The surface this binder covers is a patch of strand and neighboring loops. Leucines, a tryptophan and a proline make it largely greasy, while arginines, a serine and exposed backbone offer polar partners along one side. It belongs to the target, a bacterial Gp5/Type VI secretion system Vgr protein OB-fold domain-containing protein, shown here as a stretch that may be one domain of it. The binder is a 65-residue helical minibinder.

Target sequence: MDRLSEIERLVRNRYFGKYRGKVIDNNDSTQRGRLQVAVPAVLESLNLWAMPCVPYAGPSVGFYSLPPVGAGVWVEFEGGDPSFPVWVGCFWGDGDLPEEATSPDVHLLRTTQGLISIDDGSGDMLLQNQNQASVTLAQDVTTVGGQAKQTVGSAGVVSESGAGGKVEVAGPGVKVNSGAFEVM

Starting binder sequence: SVFFDFMREKGPTDKSEAELAFLLANFMAQNGLDSPEDFTEADWEQFFKEYGFSEEAFEEFREYL

Every structure and every change in binding described here is a model's computation; none of it has been observed at the bench.

In the starting complex, binder helix 2 lies over the greasy part. Phe22 reaches target Leu43, Leu46, Leu48, Pro82 and Ser83, and Asn26 and Gln30 add hydrogen bonds. Helix 3 brings Gln46, Glu50 and Tyr51 to target Ser29, Thr30, Arg34 and Trp49. Each step below edits the parent sequence, meaning the best design so far.

## Step 1: E50R

The edit swaps an acid for a base on binder helix 3. Glu50 forms a salt bridge with target Arg34, rests against Trp49, and bonds to Trp49 through its own backbone.

Against the target, E50R makes for a far worse binder, as predicted. The parent stays as it is. The model settles on no trustworthy docking, so there are no new contacts to read. The likely reason is charge: Arg50 would put a positive group where Arg34 already supplies one.

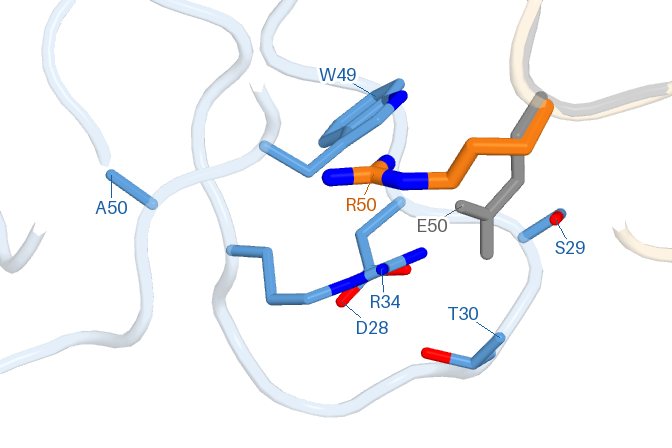
Close-up of E50R laid onto the earlier design's pose, with the old side chain gray, the new one orange, and target residues Asp28, Ser29, Thr30, Arg34, Trp49 and Ala50 blue. Here and below, any dashes link polar atoms that lie close in one sampled model; the text goes by what most predictions agree on, which may be fewer bonds.

## Step 2: E50D

The same position, now with the acid kept but shortened. Glu50 still has its salt bridge to target Arg34 and its contacts with Trp49.

Record — substitution E50D; predicted standing against the parent: outperforms it. The edit is carried forward. Asp50 keeps the salt bridge, the backbone bond and the packing on Trp49, and neighboring Tyr51 now also touches Leu48. The shorter acid may simply fit this spot better, though the contacts barely distinguish the two.

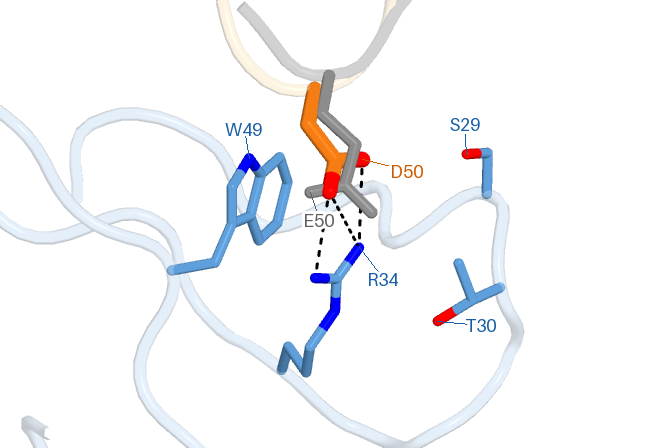
Close-up of E50D, old side chain gray and new one orange, with target residues Ser29, Thr30, Arg34 and Trp49 in blue.

## Step 3: E19F

Glu19 sits near the start of binder helix 2, where it lies against target Leu46. The edit puts a large aromatic ring there.

According to the prediction, E19F makes the binder far worse at holding the target. The parent is kept. Phe19 actually touches more, adding Arg3 and Ile7 to Leu46, and Phe22 reaches Ile7 too. Extra greasy contact evidently doesn't pay here; the lost negative charge is one possible reason.

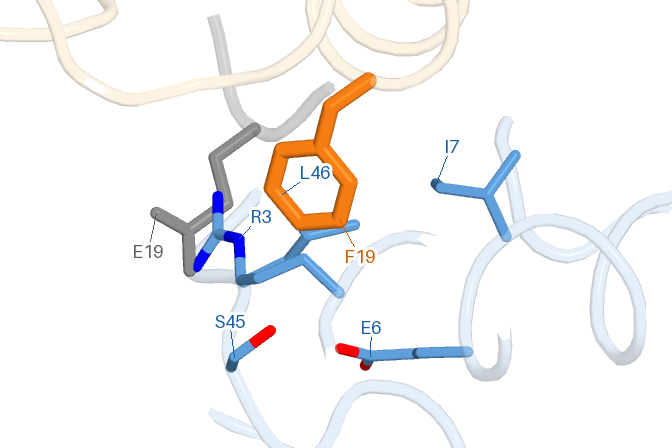
Close-up of E19F, with target residues Arg3, Glu6, Ile7, Ser45 and Leu46 drawn in blue.

## Step 4: F22M

Phe22, on binder helix 2, packs against target Leu43, Leu46 and Pro82 in the parent. The edit trades its ring for a slimmer, unbranched greasy chain.

F22M — predicted call: better. The edit is carried forward. Met22 keeps Leu46 and Pro82 but gives up Leu43. The gain therefore doesn't come from more contacts; a flexible greasy chain may suit this surface better than a rigid ring.

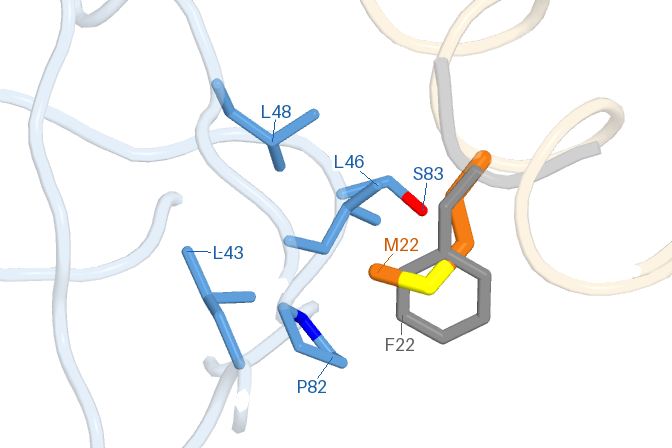
Close-up of F22M, with target residues Leu43, Leu46, Leu48, Pro82 and Ser83 drawn in blue.

## Step 5: D50Y

Back to position 50, where the parent's Asp50 holds target Arg34 by a salt bridge and meets Trp49. The edit introduces a bulky, uncharged aromatic.

Here's my read on D50Y: probably a large loss in affinity, going by the model. The parent stands. No reliable docked arrangement emerges, so the new contacts are unknown. Tyr50 can't supply the negative charge that pairs with Arg34, and it is much larger than Asp.

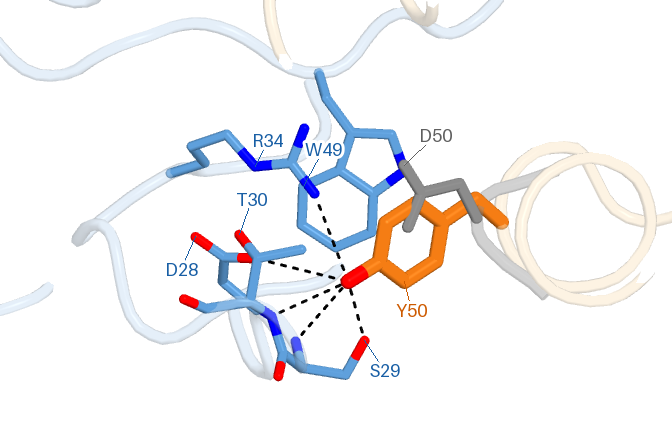
Close-up of D50Y, with target residues Asp28, Ser29, Thr30, Arg34 and Trp49 drawn in blue.

## Step 6: E19V

The parent's Glu19 again, resting on target Leu46. This edit offers a small greasy side chain to a greasy neighbor.

Against the target, E19V makes for a far worse binder in the model's view, and the parent is unchanged. Val19 still touches Leu46, but binder Lys15 loses its own contact with that leucine. These contacts seem too small a change to explain so large a drop. As with Phe at this position, the missing acid is a plausible cause.

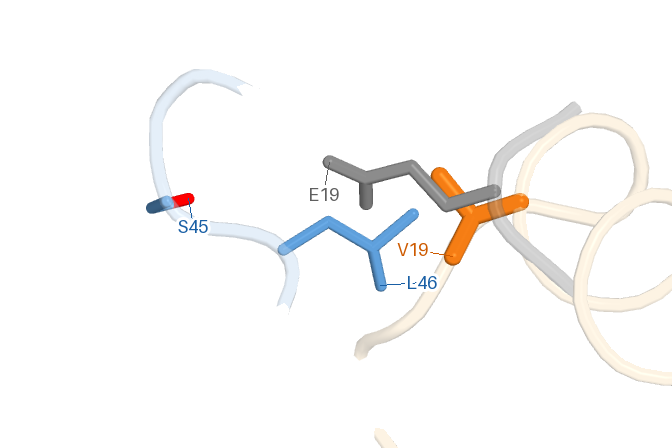
Close-up of E19V, with target residues Ser45 and Leu46 drawn in blue.

## Step 7: N26Y

Asn26 sits mid-helix 2. It packs on target Leu48, and its side chain hydrogen-bonds to the backbone of Trp49 and Ser83. The edit replaces it with a large aromatic.

Record — substitution N26Y; predicted standing against the parent: underperforms it by a wide margin. It isn't carried forward. Tyr26 packs on Leu46, Leu48, Pro82 and Ser83, but both side-chain hydrogen bonds vanish and the whole pose shifts. Met22 leaves Pro82, and Gln30 loses its backbone bond to Arg32. Tyr is probably too big for this place.

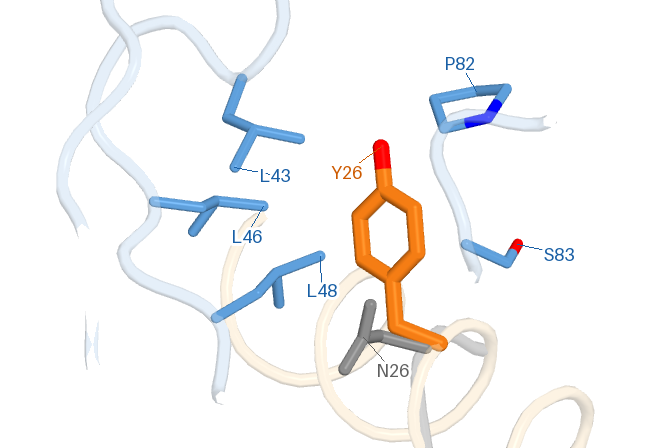
Close-up of N26Y, the old binder laid onto the new pose, with target residues Leu43, Leu46, Leu48, Pro82 and Ser83 in blue.

## Step 8: Q30N

Gln30, one helical turn further along, bonds to target Arg32 through its backbone. Its side chain bonds to Arg34 and to the backbone of Trp49, and also packs on Met51. The edit keeps the amide and shortens the chain.

According to the prediction, Q30N makes the binder better at holding the target. It joins the parent sequence. Asn30 keeps all three hydrogen bonds and drops only Met51. Elsewhere Met22 gains Leu48, while Leu23 loses Leu46 and Tyr51 loses Leu48. The compact amide may fit more neatly, but the mixed contacts don't settle it.

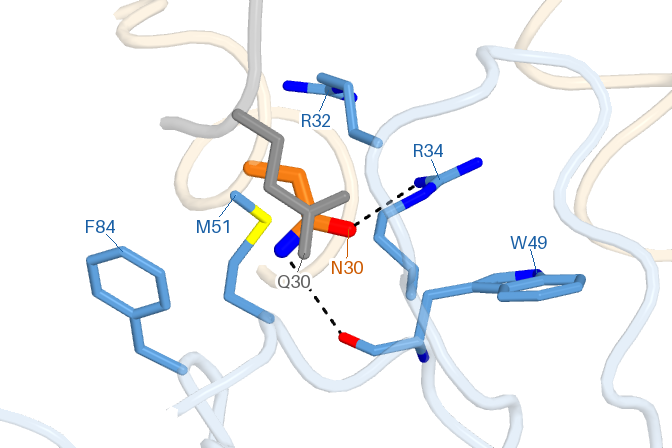
Close-up of Q30N, with target residues Arg32, Arg34, Trp49, Met51 and Phe84 drawn in blue.

## Step 9: Q46I

Gln46, on helix 3, hydrogen-bonds to target Ser29 and packs on Thr30. The edit makes it greasy and branched.

Q46I — predicted call: no difference. The parent stays. Ile46 keeps only a light brush with Ser29 and Thr30, and the hydrogen bond is gone. That bond seems to contribute little overall, or the greasy side chain makes up for it.

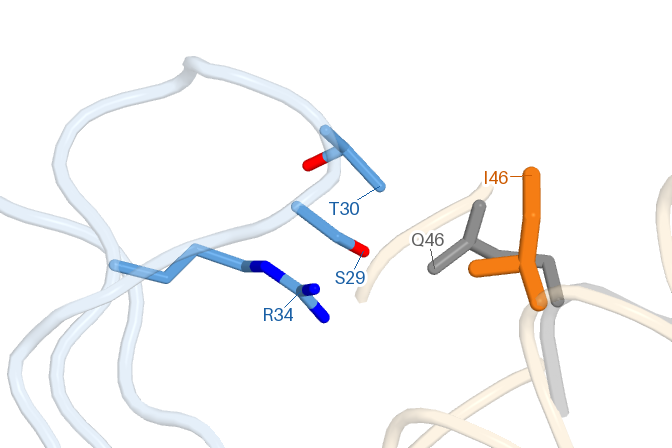
Close-up of Q46I, with target residues Ser29, Thr30 and Arg34 drawn in blue.

## Step 10: Q46N

The parent's Gln46 again, with its bond to target Ser29 and its packing on Thr30. This time the amide is kept and the chain shortened.

Here's my read on Q46N: probably a loss in affinity, on the model's evidence. The parent is retained. Asn46 holds no lasting contact with the target. Reach is the likely issue, since Ile46, also a longer residue than Asn, at least stays close to the loop.

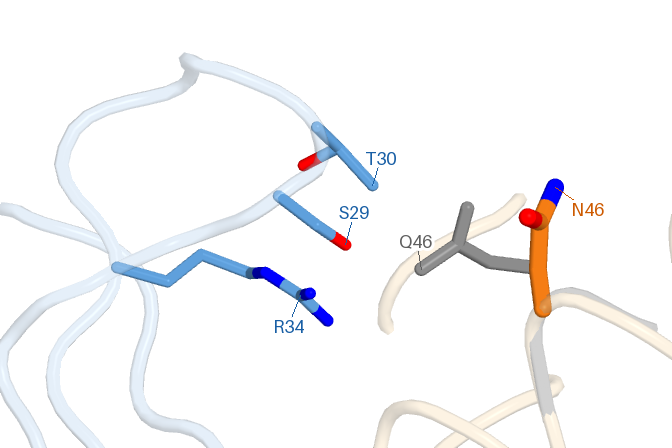
Close-up of Q46N, with target residues Ser29, Thr30 and Arg34 drawn in blue.

## Step 11: E19D

Glu19 still leans on target Leu46. The edit shortens the side chain but keeps its negative charge.

Against the target, E19D makes for an essentially unchanged binder, the model predicts. The parent keeps Glu19. Asp19 touches Leu46 just as Glu19 does. Set beside Phe and Val, this result suggests that the acid matters more here than its length.

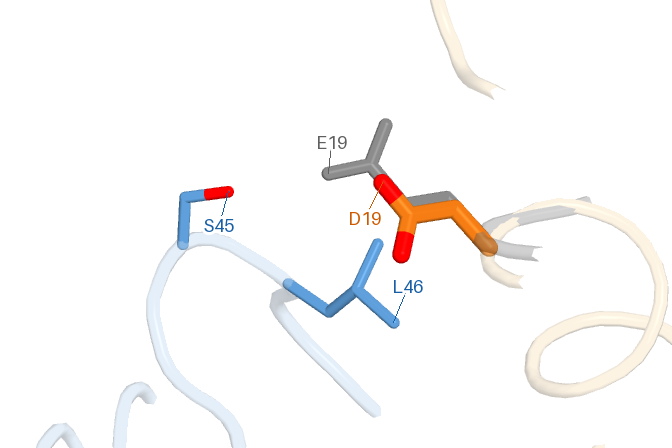
Close-up of E19D, with target residues Ser45 and Leu46 drawn in blue.

## Step 12: N26Q

Asn26 packs on target Leu48 and bonds through its side chain to the backbone of Trp49 and Ser83. The edit retains the amide but lengthens it.

Record — substitution N26Q; predicted standing against the parent: falls far below it. Asn26 remains. The model can't place this variant with any assurance, so its contacts stay unread. The chemistry is nearly identical, which leaves the added length as the likely problem.

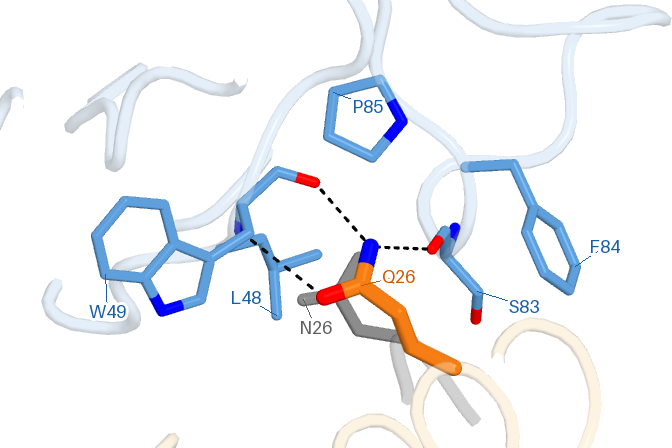
Close-up of N26Q, with target residues Leu48, Trp49, Ser83, Phe84 and Pro85 drawn in blue.

## Step 13: D50Q

Asp50 pairs with target Arg34 and meets Trp49 by packing and a backbone bond. The edit removes the charge but leaves a polar side chain.

According to the prediction, D50Q makes the binder far worse at holding the target. The parent holds. Gln50 bonds to Ser29, and its backbone bonds to Gln36 and Trp49, but the salt bridge is lost. So are Asn30's bond to Arg34 and Asn31's bond to Arg32. Polarity alone seems a poor substitute for charge.

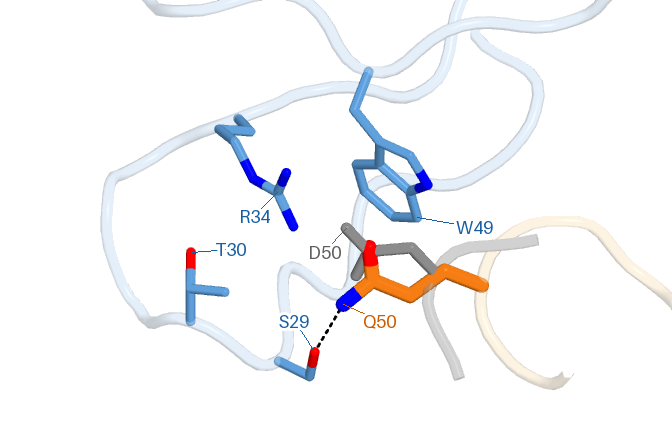
Close-up of D50Q, with target residues Ser29, Thr30, Arg34 and Trp49 drawn in blue.

## Step 14: D50E

This edit restores the starting residue at position 50, now alongside Met22 and Asn30. Asp50 has its salt bridge to target Arg34 and its contacts with Trp49.

D50E — predicted call: worse. Asp50 stays. Glu50 makes the same listed contacts, so they don't explain the result. The direction agrees with step 2, and the longer chain is the only plain difference.

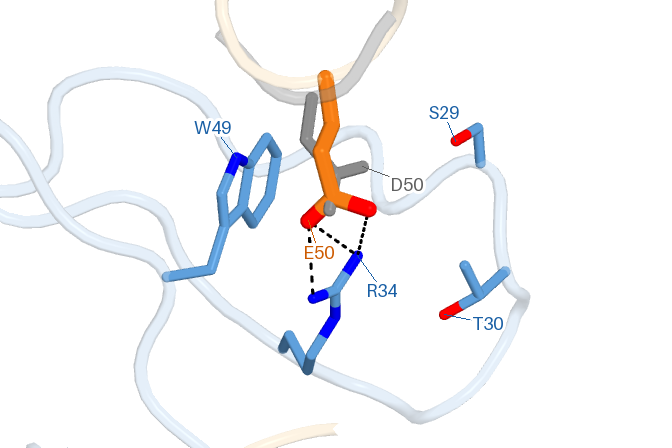
Close-up of D50E, with target residues Ser29, Thr30, Arg34 and Trp49 drawn in blue.

## Step 15: E63K

Glu63 lies on binder helix 4, away from the interface, and has no steady contact with the target. The edit reverses its charge.

Here's my read on E63K: probably no real difference, as modelled. The parent is unchanged. Lys63 doesn't contact the target either, so distance is the natural explanation.

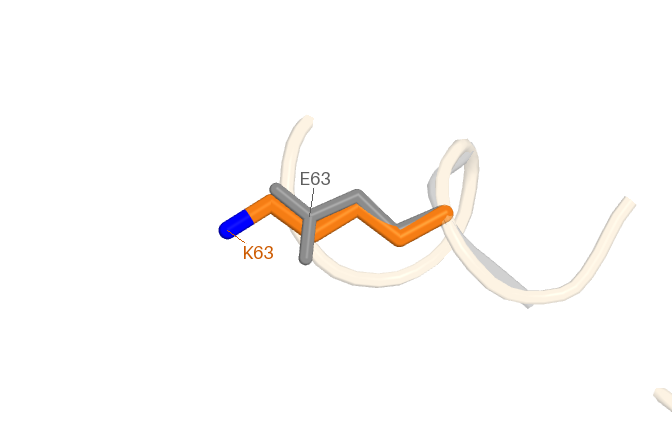
Close-up of E63K, old side chain gray and new one orange, with no target residue near enough to be drawn.

## Step 16: N30H

Asn30 bonds to target Arg32 through its backbone, and to Arg34 and the backbone of Trp49. The edit brings in an aromatic ring that is still polar.

Against the target, N30H makes for a worse binder, by the model's estimate. Asn30 is kept. His30 packs on Arg34, Trp49 and Met51 but loses the bond to Trp49's backbone, and Asn31 loses Arg32. The extra packing apparently doesn't repay the lost polar contact.

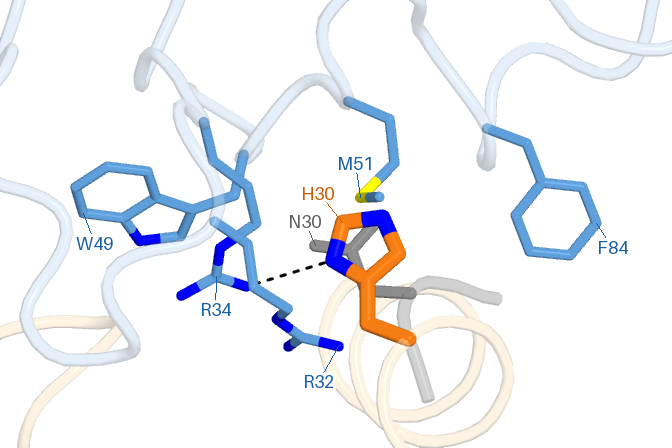
Close-up of N30H, with target residues Arg32, Arg34, Trp49, Met51 and Phe84 drawn in blue.

## Step 17: L23N

Leu23, on helix 2, grazes target Leu46, Asn47 and Leu48. The edit replaces a greasy side chain with a polar one.

Record — substitution L23N; predicted standing against the parent: underperforms it. Leu23 stays. Asn23 only grazes Asn47 and Leu48, and Lys15 loses Leu46. A polar side chain is probably less at home beside these leucines.

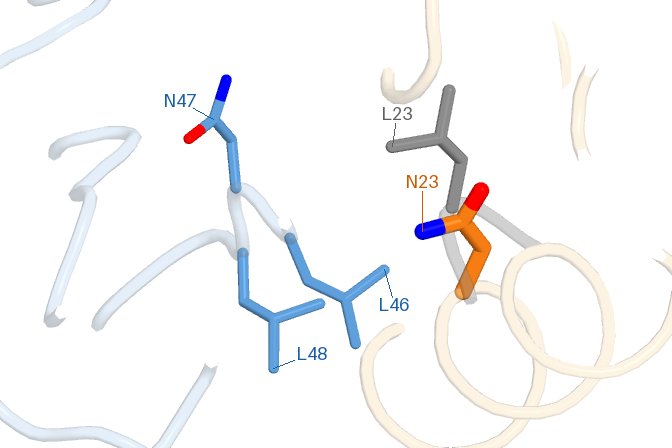
Close-up of L23N, with target residues Leu46, Asn47 and Leu48 drawn in blue.

## What this target wants from a binder

The best design overall carries E50D, F22M and Q30N, and is predicted to bind far better than the starting sequence.

Final binder sequence: SVFFDFMREKGPTDKSEAELAMLLANFMANNGLDSPEDFTEADWEQFFKDYGFSEEAFEEFREYL

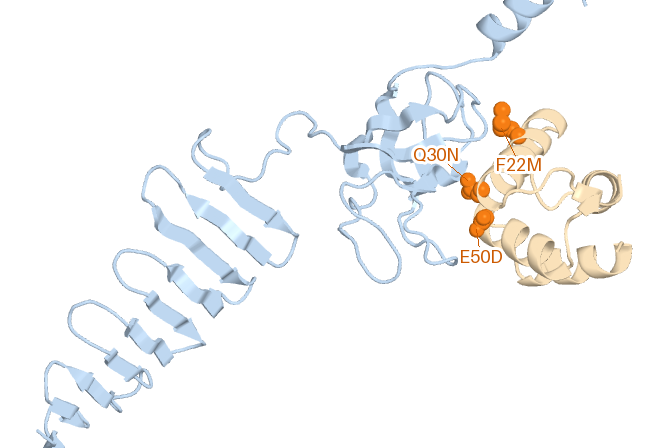
The whole final complex, target pale blue and binder pale orange, with the side chains that differ from the start shown as orange spheres.

The predictions favor a short acid at binder position 50, facing target Arg34: Asp beats Glu, and neutral or positive replacements fare far worse. At 26 they favor Asn, whose side chain bonds to the backbone of Trp49 and Ser83; both larger residues tried there do badly. At 30 they favor a compact amide, with Asn ahead of Gln and His.

Over the greasy patch, Met at 22 is preferred to Phe, and Leu at 23 to Asn. Position 19 tolerates either acid but neither greasy residue tried, even though it lies against Leu46. Position 46 accepts Gln or Ile, while Asn appears too short. Position 63 is free to change, at least from Glu to Lys.

The main thing to avoid is adding bulk for its own sake: at 19, 26 and 30, larger side chains gain contacts and are still predicted to bind worse.